Target, a putative ModE-family transcriptional regulator from Chthoniobacter: MTEPTLKVRVRIMNDEQIAFGPGKAQLLESLLATGSLNRTASLMKMSYVKALSLARTMNEQFAQPLVELARGGKQGGGTHVTELGRKVLAEYQAMADATEKAARPSWLRLRKLLRA

Starting nanobody: EVQLVESGGGLVQPGGSLRLSCAASGRTSGIRSMAWFRQAPGQEREFVAGILLLFGTTLYADSVRGRFTNSRDNSKNTLYLQMNSLRAEDTAVYYCAAALRPLSPGPTGPSGFDYWGQGTLVTVSS

In silico complex, binder last:
């Protein structure tokens, strides 16, 4: 039997579009771990085409690319997270941590009200 | 400083199962990834399974995919490795490792990990 947990999701909005959020953060994290967009897509349970679209959409939201996409059509080989991508992911992680910390007193009180 | 303590190793017959645990203590809030490595006699440590802690994404070596399951408790302080359908070649000392950063690409090698446990022996023998 699992105890309830708090999960905090942060979304940065540009009008009604998500400029950066959980999906794009997971893409960066997975790409750092694999170095392969094809394997990243597999880990995220999405098609290669969808993962590529997500990467391109993410790059469009920033002044410089967060992901350098492989040249010549190789599926994921040589694809990497740029230095800006690493910085953006680090700030996202810090933001999520800070938000969760700030919410903790209220979370603890709410947890006592949940069914045991 | 982070301390990692493995447990759950032992002797098991081929086809059997074991569940390894890795308890993390100390200043764990900065840990971004954890992994299991194993080392058979005369071999280098090899990556077995990893977890990226922000979203719980799991990675597996090809040799264990489909047989081993990496998981973590709700406190995020204990990493588990459920090992099913064990084979003689799974015999090794299994190590828990933790890093202050997400896993890096390439051969997932031990140099990317900041903290290590002392290991737990798994023997698969008839």
């Amino acid at each position: 039997m699992t105890e309830p947990t708090l999960k905090v999701r942060v979304r940065i909005m540009n009008d009604e579009q998500i400029a950066f959020g959980p999906g794009k953060a997971q893409l960066l994290e997975s790409l750092l771990a694999t170095g392969s967009l094809n394997r990243t897509a597999s880990l995220m349970k999405m098609s290669y085409v969808k993962a590529l679209s997500l990467a391109r959409t993410m790059n469009e939201q920033f002044a410089q690319p967060l992901v350098e996409l492989a040249r010549g059509g190789k599926q994921g080989g040589g694809t990497h997270v740029t230095e800006l991508g690493r910085k953006v992911l680090a700030e996202y992680q810090a933001m999520a941590d800070a938000t969760e910390k700030a919410a903790r007193p209220s979370w603890l009180r709410l947890r006592k009200l949940l069914r045991a | 400083e982070v301390q990692l303590v493995e447990s759950g190793g032992g002797l098991v017959q081929p086809g059997g199962s074991l569940r390894l645990s890795c308890a993390a203590s100390g200043r764990t809030s900065g840990i971004r990834s954890m992994a299991w490595f194993r080392q058979a006699p005369g071999q280098e440590r090899e990556f077995v399974a990893g977890i990226l802690l922000l979203f719980g994404t799991t990675l597996y070596a090809d040799s264990v995919r489909g047989r081993f399951t990496n998981s973590r408790d709700n406190s995020k302080n204990t990493l588990y490795l459920q090992m099913n359908s064990l084979r003689a070649e799974d015999t090794a000392v299994y190590y828990c490792a933790a890093a202050l950063r997400p896993l890096s690409p390439g051969p997932t090698g031990p140099s990317g990990f900041d903290y290590w446990g002392q290991g737990t022996l798994v023997t698969v023998s008839s």

The site is mostly helical, drawing on the target's Pro22 to Leu43 stretch and on the region around its Leu89 and Gln93. At the start, the nanobody's CDR1 loop forms a salt bridge from Arg32 to target Asp97, CDR2 lays hydrophobic side chains across both regions, and CDR3 rests near target Leu32 and Ala33. Numbering runs sequentially along each chain, without an antibody scheme.

However plausible they look, all structures and binding effects here are computed, not measured. Each candidate carries replacements in the nanobody and is compared with the template, the best design up to that point.

Q: What does histidine in place of Phe55, in CDR2, do?

A: It is predicted to weaken binding. Phe55 lies against target Pro22, Ala25 and Gln26, whereas the histidine candidate cannot be placed on the target with confidence. This patch probably prefers a nonpolar ring to a smaller, polar one. The starting design remains the template.

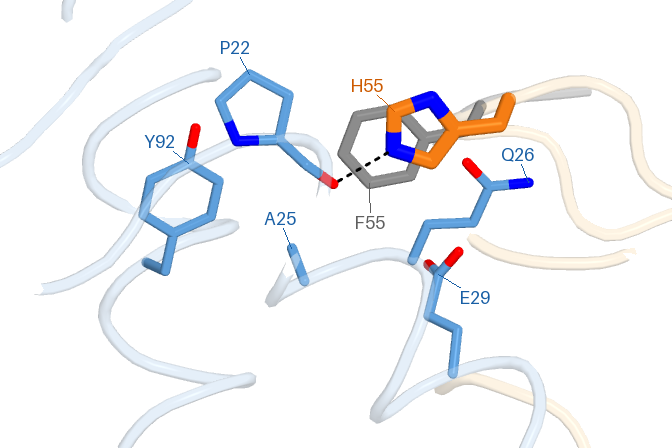
Histidine (orange, new) in place of Phe55 (gray, old), with target Pro22, Ala25, Gln26, Glu29 and Tyr92 in blue. The close-ups each come from a single predicted structure, whose polar contacts are dashed; the description keeps to bonds found in a majority of the models.

Q: How about lysine in place of Arg32, with phenylalanine in place of Pro102 in CDR3?

A: The pair is predicted to be beneficial and enters the template. Lys32 still touches target Gln93 but lacks the salt bridge to Asp97. Where proline met target Glu29 and Leu32, Phe102 spans Leu32, Leu89 and Ala90. Covering that hydrophobic patch may outweigh the lost salt bridge and a lost backbone hydrogen bond from Leu103 to target Ala33, though neither replacement is tested alone.

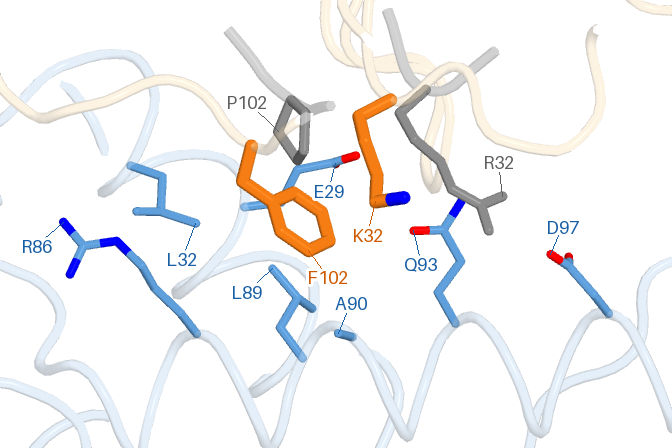
Phenylalanine at 102 and lysine at 32, with target Leu32, Leu89, Ala90, Gln93 and Asp97.

Q: What follows from glycine in place of Leu52, in CDR2?

A: The modelled interaction gets much stronger, and Gly52 is carried forward. Leucine sat against target Glu29 and Ala33; glycine only grazes Glu29. Around it, Ile31 gains a backbone hydrogen bond to target Gln93, Leu54 reaches target Leu89, and Phe55 reaches Glu29. Thr57 leaves target Gln26 and Leu43, and Lys32 leaves Gln93. The leucine seems to have been a spacer that kept the loops from settling.

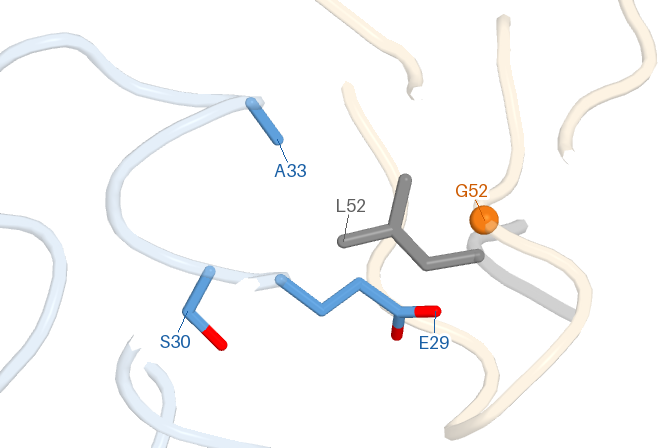
Glycine in place of Leu52, beside target Glu29, Ser30 and Ala33.

Q: And threonine in place of Ile31, serine in place of Leu54 and tryptophan in place of Phe102?

A: This candidate is predicted to bind far worse and is dropped. Thr31 loses the backbone bond to target Gln93. Ser54 hydrogen-bonds to Gln93 but gives up leucine's packing against target Leu89, Tyr92 and Gln93. Trp102 keeps phenylalanine's partners and adds target Arg86. Lost hydrophobic cover at 54 is a plausible cause, but the three effects cannot be separated.

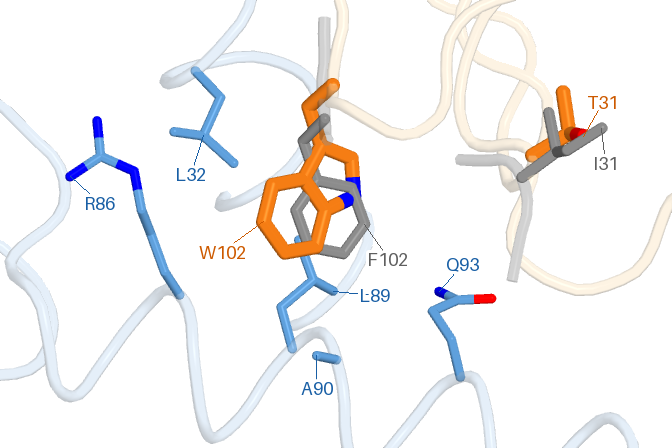
Tryptophan at 102 and threonine at 31, with target Leu32, Arg86, Leu89, Ala90 and Gln93.

Q: What of asparagine in place of Leu59, glutamine in place of Ser104 and asparagine in place of Pro105?

A: The set is predicted to be neutral, so the template stays. Asn59 trades packing on target Ala33 and Thr34 for a hydrogen bond to the Ala33 backbone, and Gln104, like serine, only brushes the surface. Asn105 bonds backbone to backbone with target Leu32, while Leu103 loses its bond to Ala33. Gains and losses may cancel.

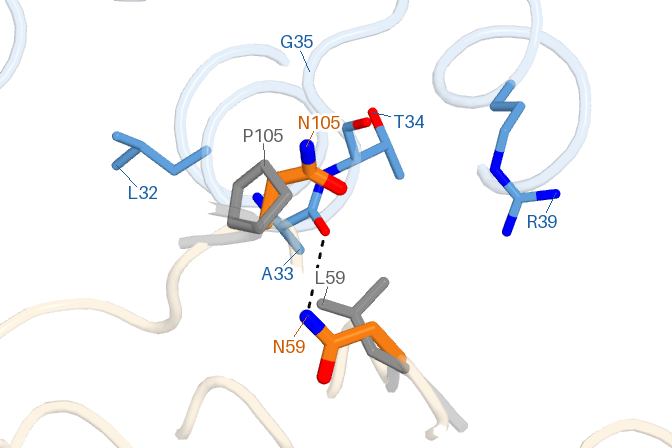
Asparagines at 105 and 59, with target Leu32, Ala33, Thr34, Gly35 and Arg39.

Q: What happens with glycine in place of both Phe102 and Leu103?

A: Binding is predicted to weaken sharply, and the template is unchanged. Phe102 covered target Leu32, Leu89 and Ala90, and Leu103 packed and hydrogen-bonded at target Ala33. With glycines, no reliable binding position emerges, presumably because CDR3 loses hydrophobic bulk and becomes more flexible.

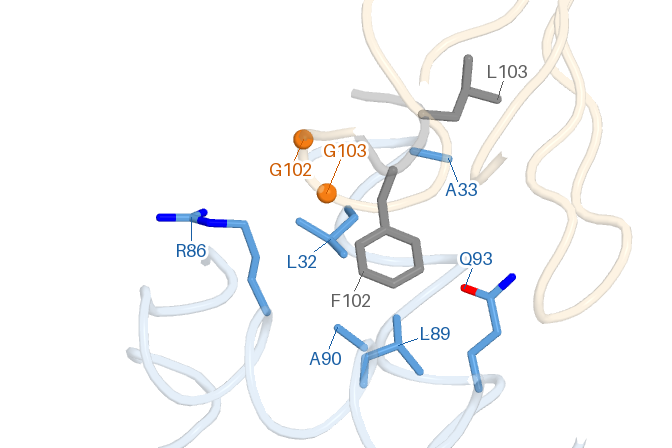
Glycines at 102 and 103, laid onto the template's pose, with target Leu32, Ala33, Leu89 and Ala90.

Q: What does asparagine in place of Pro105 do by itself?

A: It is predicted to be neutral and is not adopted here. Proline rested on target Ala33 and Thr34. Asparagine, which has the backbone NH that proline lacks, forms backbone bonds with target Leu32 and Ala33 and touches Thr34 and Gly35. The new bonds may merely repay the loss of proline's rigidity.

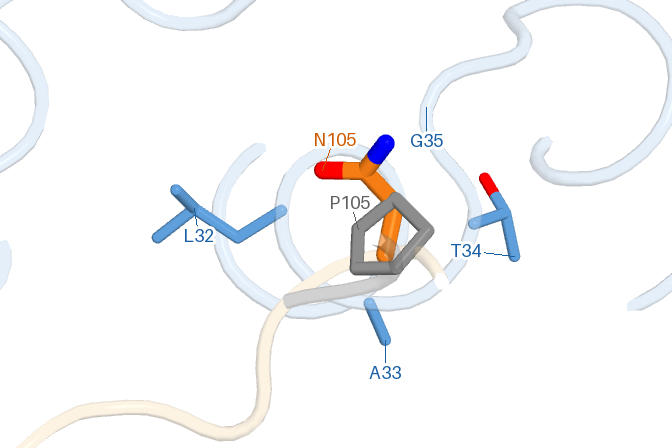
Asparagine in place of Pro105, with target Leu32, Ala33, Thr34 and Gly35.

Q: How does isoleucine in place of Leu103 fare?

A: It is predicted to be strongly deleterious, so leucine stays. Leu103's backbone bond and packing at target Ala33 give way to a faint touch on target Leu32. Leu59 also leaves Ala33, although Lys32 regains target Gln93 and framework Arg65 moves away from the like-charged target Arg39. Isoleucine branches next to the backbone, which may prevent the loop from lying as it did.

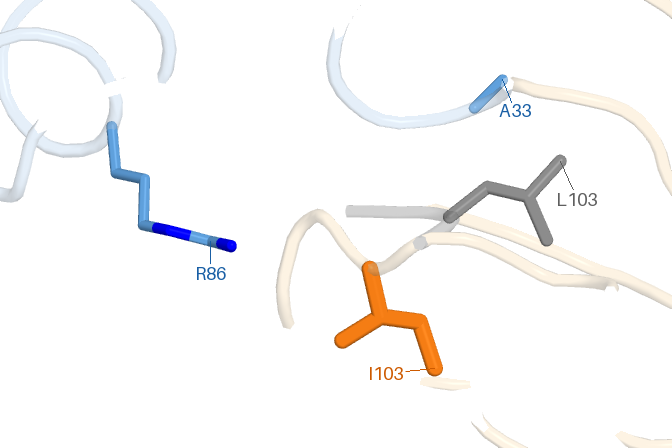
Isoleucine in place of Leu103, with target Ala33 and Arg86.

Q: What about asparagine in place of Pro105, aspartate in place of Pro107 and tyrosine in place of Phe113?

A: This candidate is predicted to bind more tightly and becomes the template. Asn105 keeps proline's packing on target Ala33 and Thr34 and adds hydrogen bonds to both backbones. CDR3 positions 107 and 113 make no lasting target contact before or after. Since Asn105 alone is predicted to be neutral, one or both probably help indirectly, perhaps by shaping the loop.

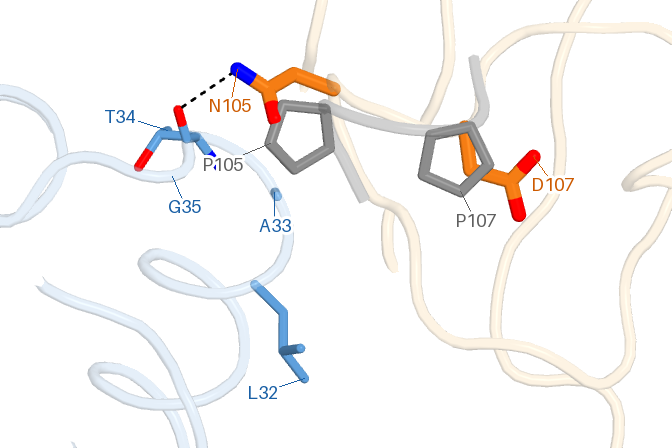
Asparagine at 105 and aspartate at 107, with target Leu32, Ala33, Thr34 and Gly35.

Q: What comes of glycine in place of Lys32 and lysine in place of Leu103?

A: The modelled interaction gets much weaker, and neither is kept. In the template, Lys32 touches target Ala90 and Leu103 holds target Ala33; this candidate has no dependable placement. A charge beside the nonpolar alanine may be costly, though the glycine could also be responsible.

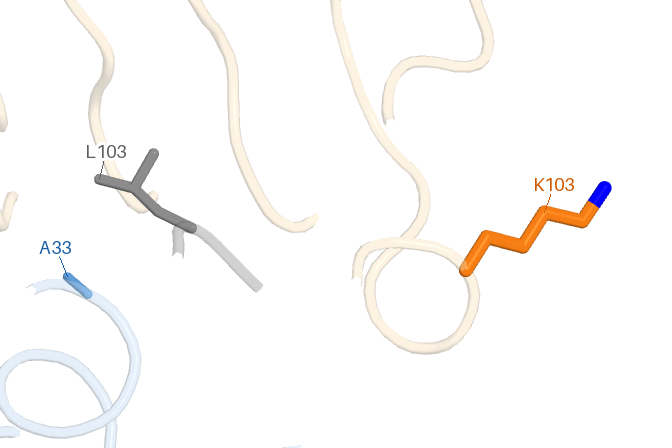
Lysine in place of Leu103, laid onto the template's pose, with target Ala33.

Q: And histidine in place of Leu54, with leucine in place of Ser104?

A: The pair is predicted to bind far more weakly and is set aside. His54 retains the backbone bond to target Glu29 and contact with Gln93, but loses Leu89 and Tyr92. Ile31's bond to Gln93 goes too. Leu104 gains packing on target Leu32, apparently too little to compensate. As with serine, a polar residue at 54 seems a poor match, though neither is tested alone.

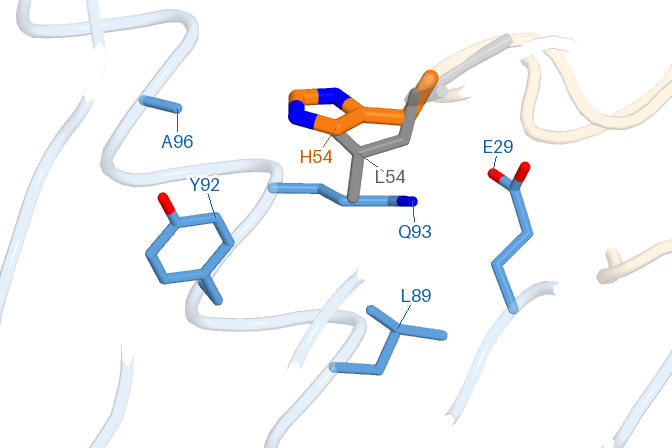
Histidine in place of Leu54, with target Glu29, Leu89, Tyr92 and Gln93.

Q: What is the effect of tyrosine in place of Ile31 and glycine in place of Ser104?

A: Binding is predicted to stay about the same, and the template stands. Tyr31 preserves the bond to target Gln93, which uses the nanobody's backbone, and Gly104 skims target Leu32 and Ala33 as serine did. Asn105 exchanges packing on Ala33 for a backbone bond to Leu32. Neither replaced side chain appears essential.

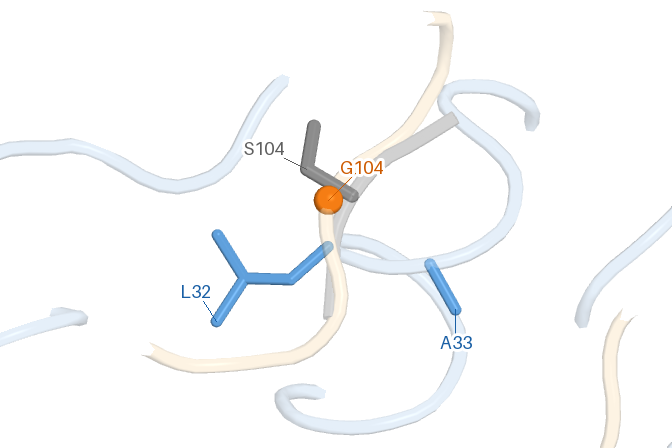
Glycine in place of Ser104, with target Leu32 and Ala33.

Q: How about valine in place of Leu53 and arginine in place of Gly106?

A: Together they are predicted to strengthen binding, and both join the template. Val53, in CDR2, grazes target Gln93 as well as the Glu29 that leucine brushed. CDR3 position 106 has no persistent contact either way, and Leu54 loses target Tyr92. These contacts do not explain the gain.

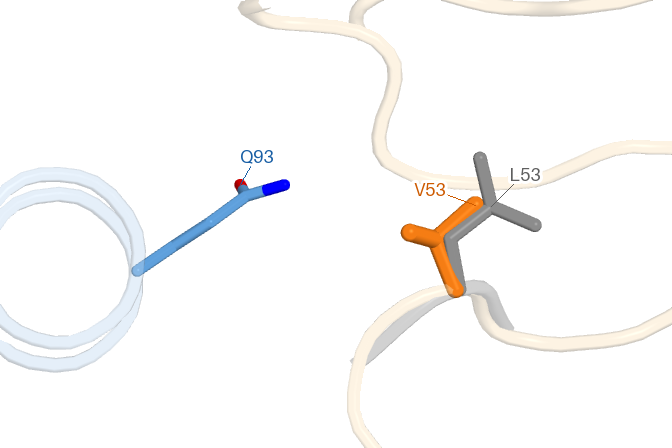
Valine in place of Leu53, with target Gln93.

Q: What happens with tryptophan in place of Thr57 and glutamine in place of Leu103?

A: The candidate is predicted to bind much worse and is discarded. Thr57, in CDR2, hydrogen-bonds to target Glu29 and Ser30. Tryptophan loses those bonds, instead bonding to the target's Gln26 backbone and spreading as far as Leu43 and Met44. Gln103 keeps leucine's contacts with target Ala33, so suspicion falls on position 57, without proof. Wider contact may not make up for well-placed hydrogen bonds.

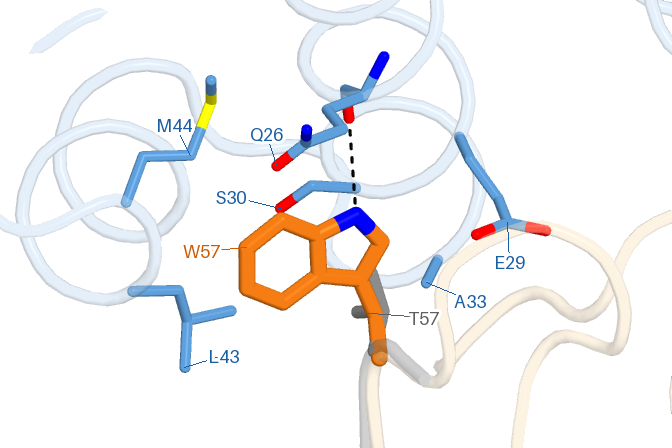
Tryptophan in place of Thr57, with target Gln26, Glu29, Ser30, Leu43 and Met44.

Q: What of leucine in place of Phe55 and isoleucine in place of Leu59?

A: They are predicted to be deleterious and are not retained. Leu55 keeps target Ala25, Gln26 and Glu29 but falls short of Pro22 and Tyr92, although Leu54 recovers Tyr92. Ile59 rests on target Ala33 as leucine did. The smaller reach at 55 is the likelier cause.

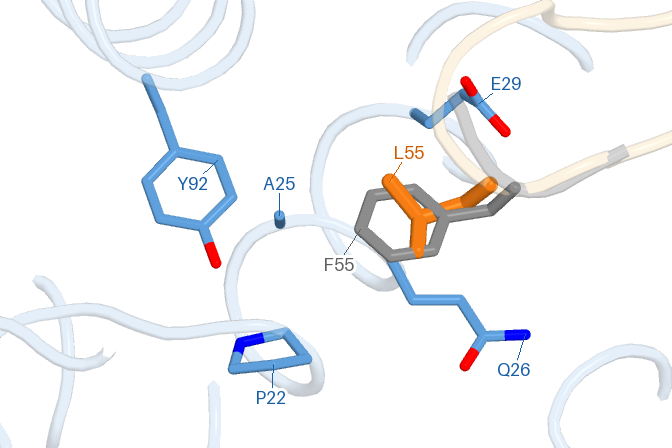
Leucine in place of Phe55, with target Pro22, Ala25, Gln26, Glu29 and Tyr92.

Q: And aspartate in place of Leu100, with leucine in place of Phe102?

A: The modelled interaction gets far weaker, leaving the template as it is. Leu102 keeps target Leu32 and Leu89 but swaps Ala90 for Arg86. Despite some gains elsewhere, Leu54 loses target Leu89, Thr57 its bond to target Ser30, and Leu103 its bond to target Ala33. Position 100 has no stable target contact with either residue, but a charge there might disturb CDR3, so either replacement could be responsible.

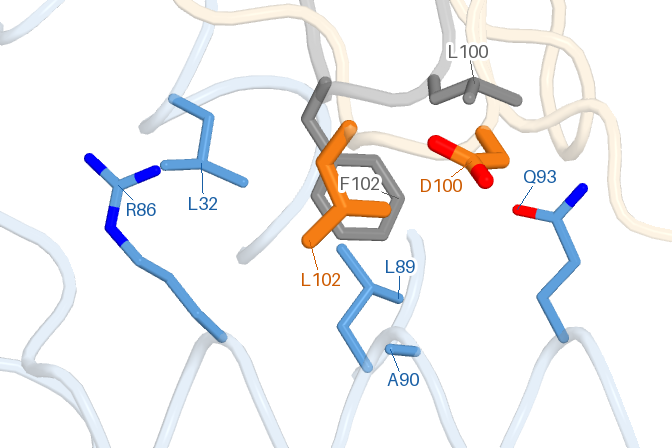
Leucine at 102 and aspartate at 100, with target Leu32, Arg86, Leu89, Ala90 and Gln93.

Q: What results from lysine in place of Phe55, isoleucine in place of Thr57 and isoleucine in place of Leu103?

A: Binding is predicted to weaken greatly, and none is adopted. No trustworthy complex emerges. The candidate gives up the ring over target Pro22 and Tyr92, the hydroxyl beside target Glu29 and Ser30, and the leucine at target Ala33. Ile103 alone was already costly in an earlier template, so the others' shares are unknown.

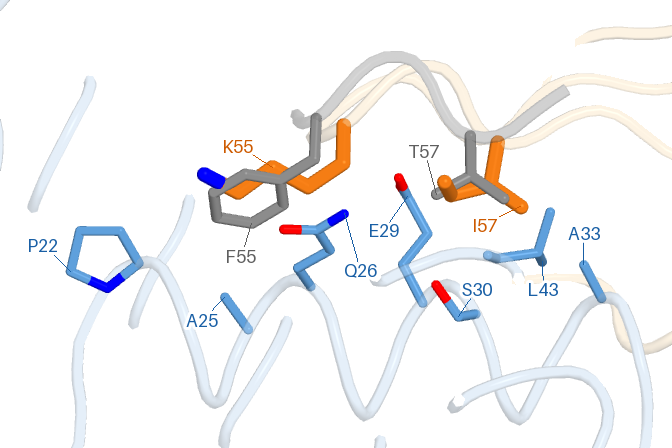
Lysine at 55 and isoleucine at 57, with target Pro22, Ala25, Gln26, Glu29 and Ser30.

The best design overall carries Lys32, Gly52, Val53, Phe102, Asn105, Arg106, Asp107 and Tyr113. It is predicted to bind far better than the start, with a confidently modelled interface.

Final nanobody: EVQLVESGGGLVQPGGSLRLSCAASGRTSGIKSMAWFRQAPGQEREFVAGIGVLFGTTLYADSVRGRFTNSRDNSKNTLYLQMNSLRAEDTAVYYCAAALRFLSNRDTGPSGYDYWGQGTLVTVSS

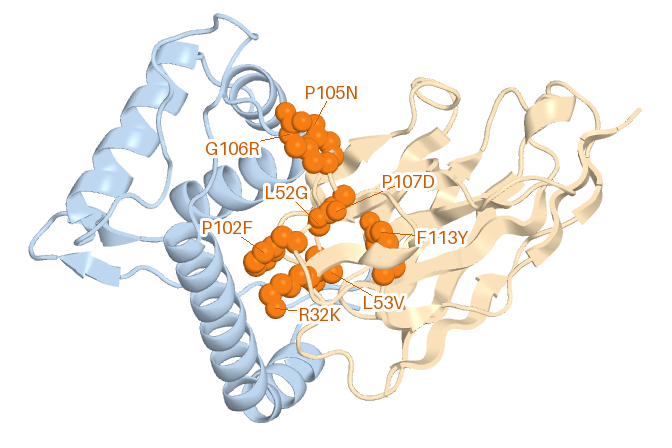
The whole final complex, target pale blue and nanobody pale orange, with side chains that differ from the start as orange spheres.

For this target, the predictions favor a closely seated CDR2: glycine at 52, leucine at 54 against target Leu89 and Gln93, phenylalanine at 55 reaching target Pro22 and Tyr92, and threonine at 57 bonding to target Glu29 and Ser30. In CDR3 they favor phenylalanine at 102 over target Leu32, Leu89 and Ala90, and leucine at 103 on target Ala33. Backbone hydrogen bonds to target Glu29, Ala33 and Gln93 tie these pieces down, while positions 59, 104 and 105 tolerate some variation.

The predictions argue against restoring leucine at 52, histidine at 55 and isoleucine at 103. Less directly, because these came in combinations, they also disfavor polar residues at 54, giving up the rings at 55 and 102, and losing the hydroxyl at 57.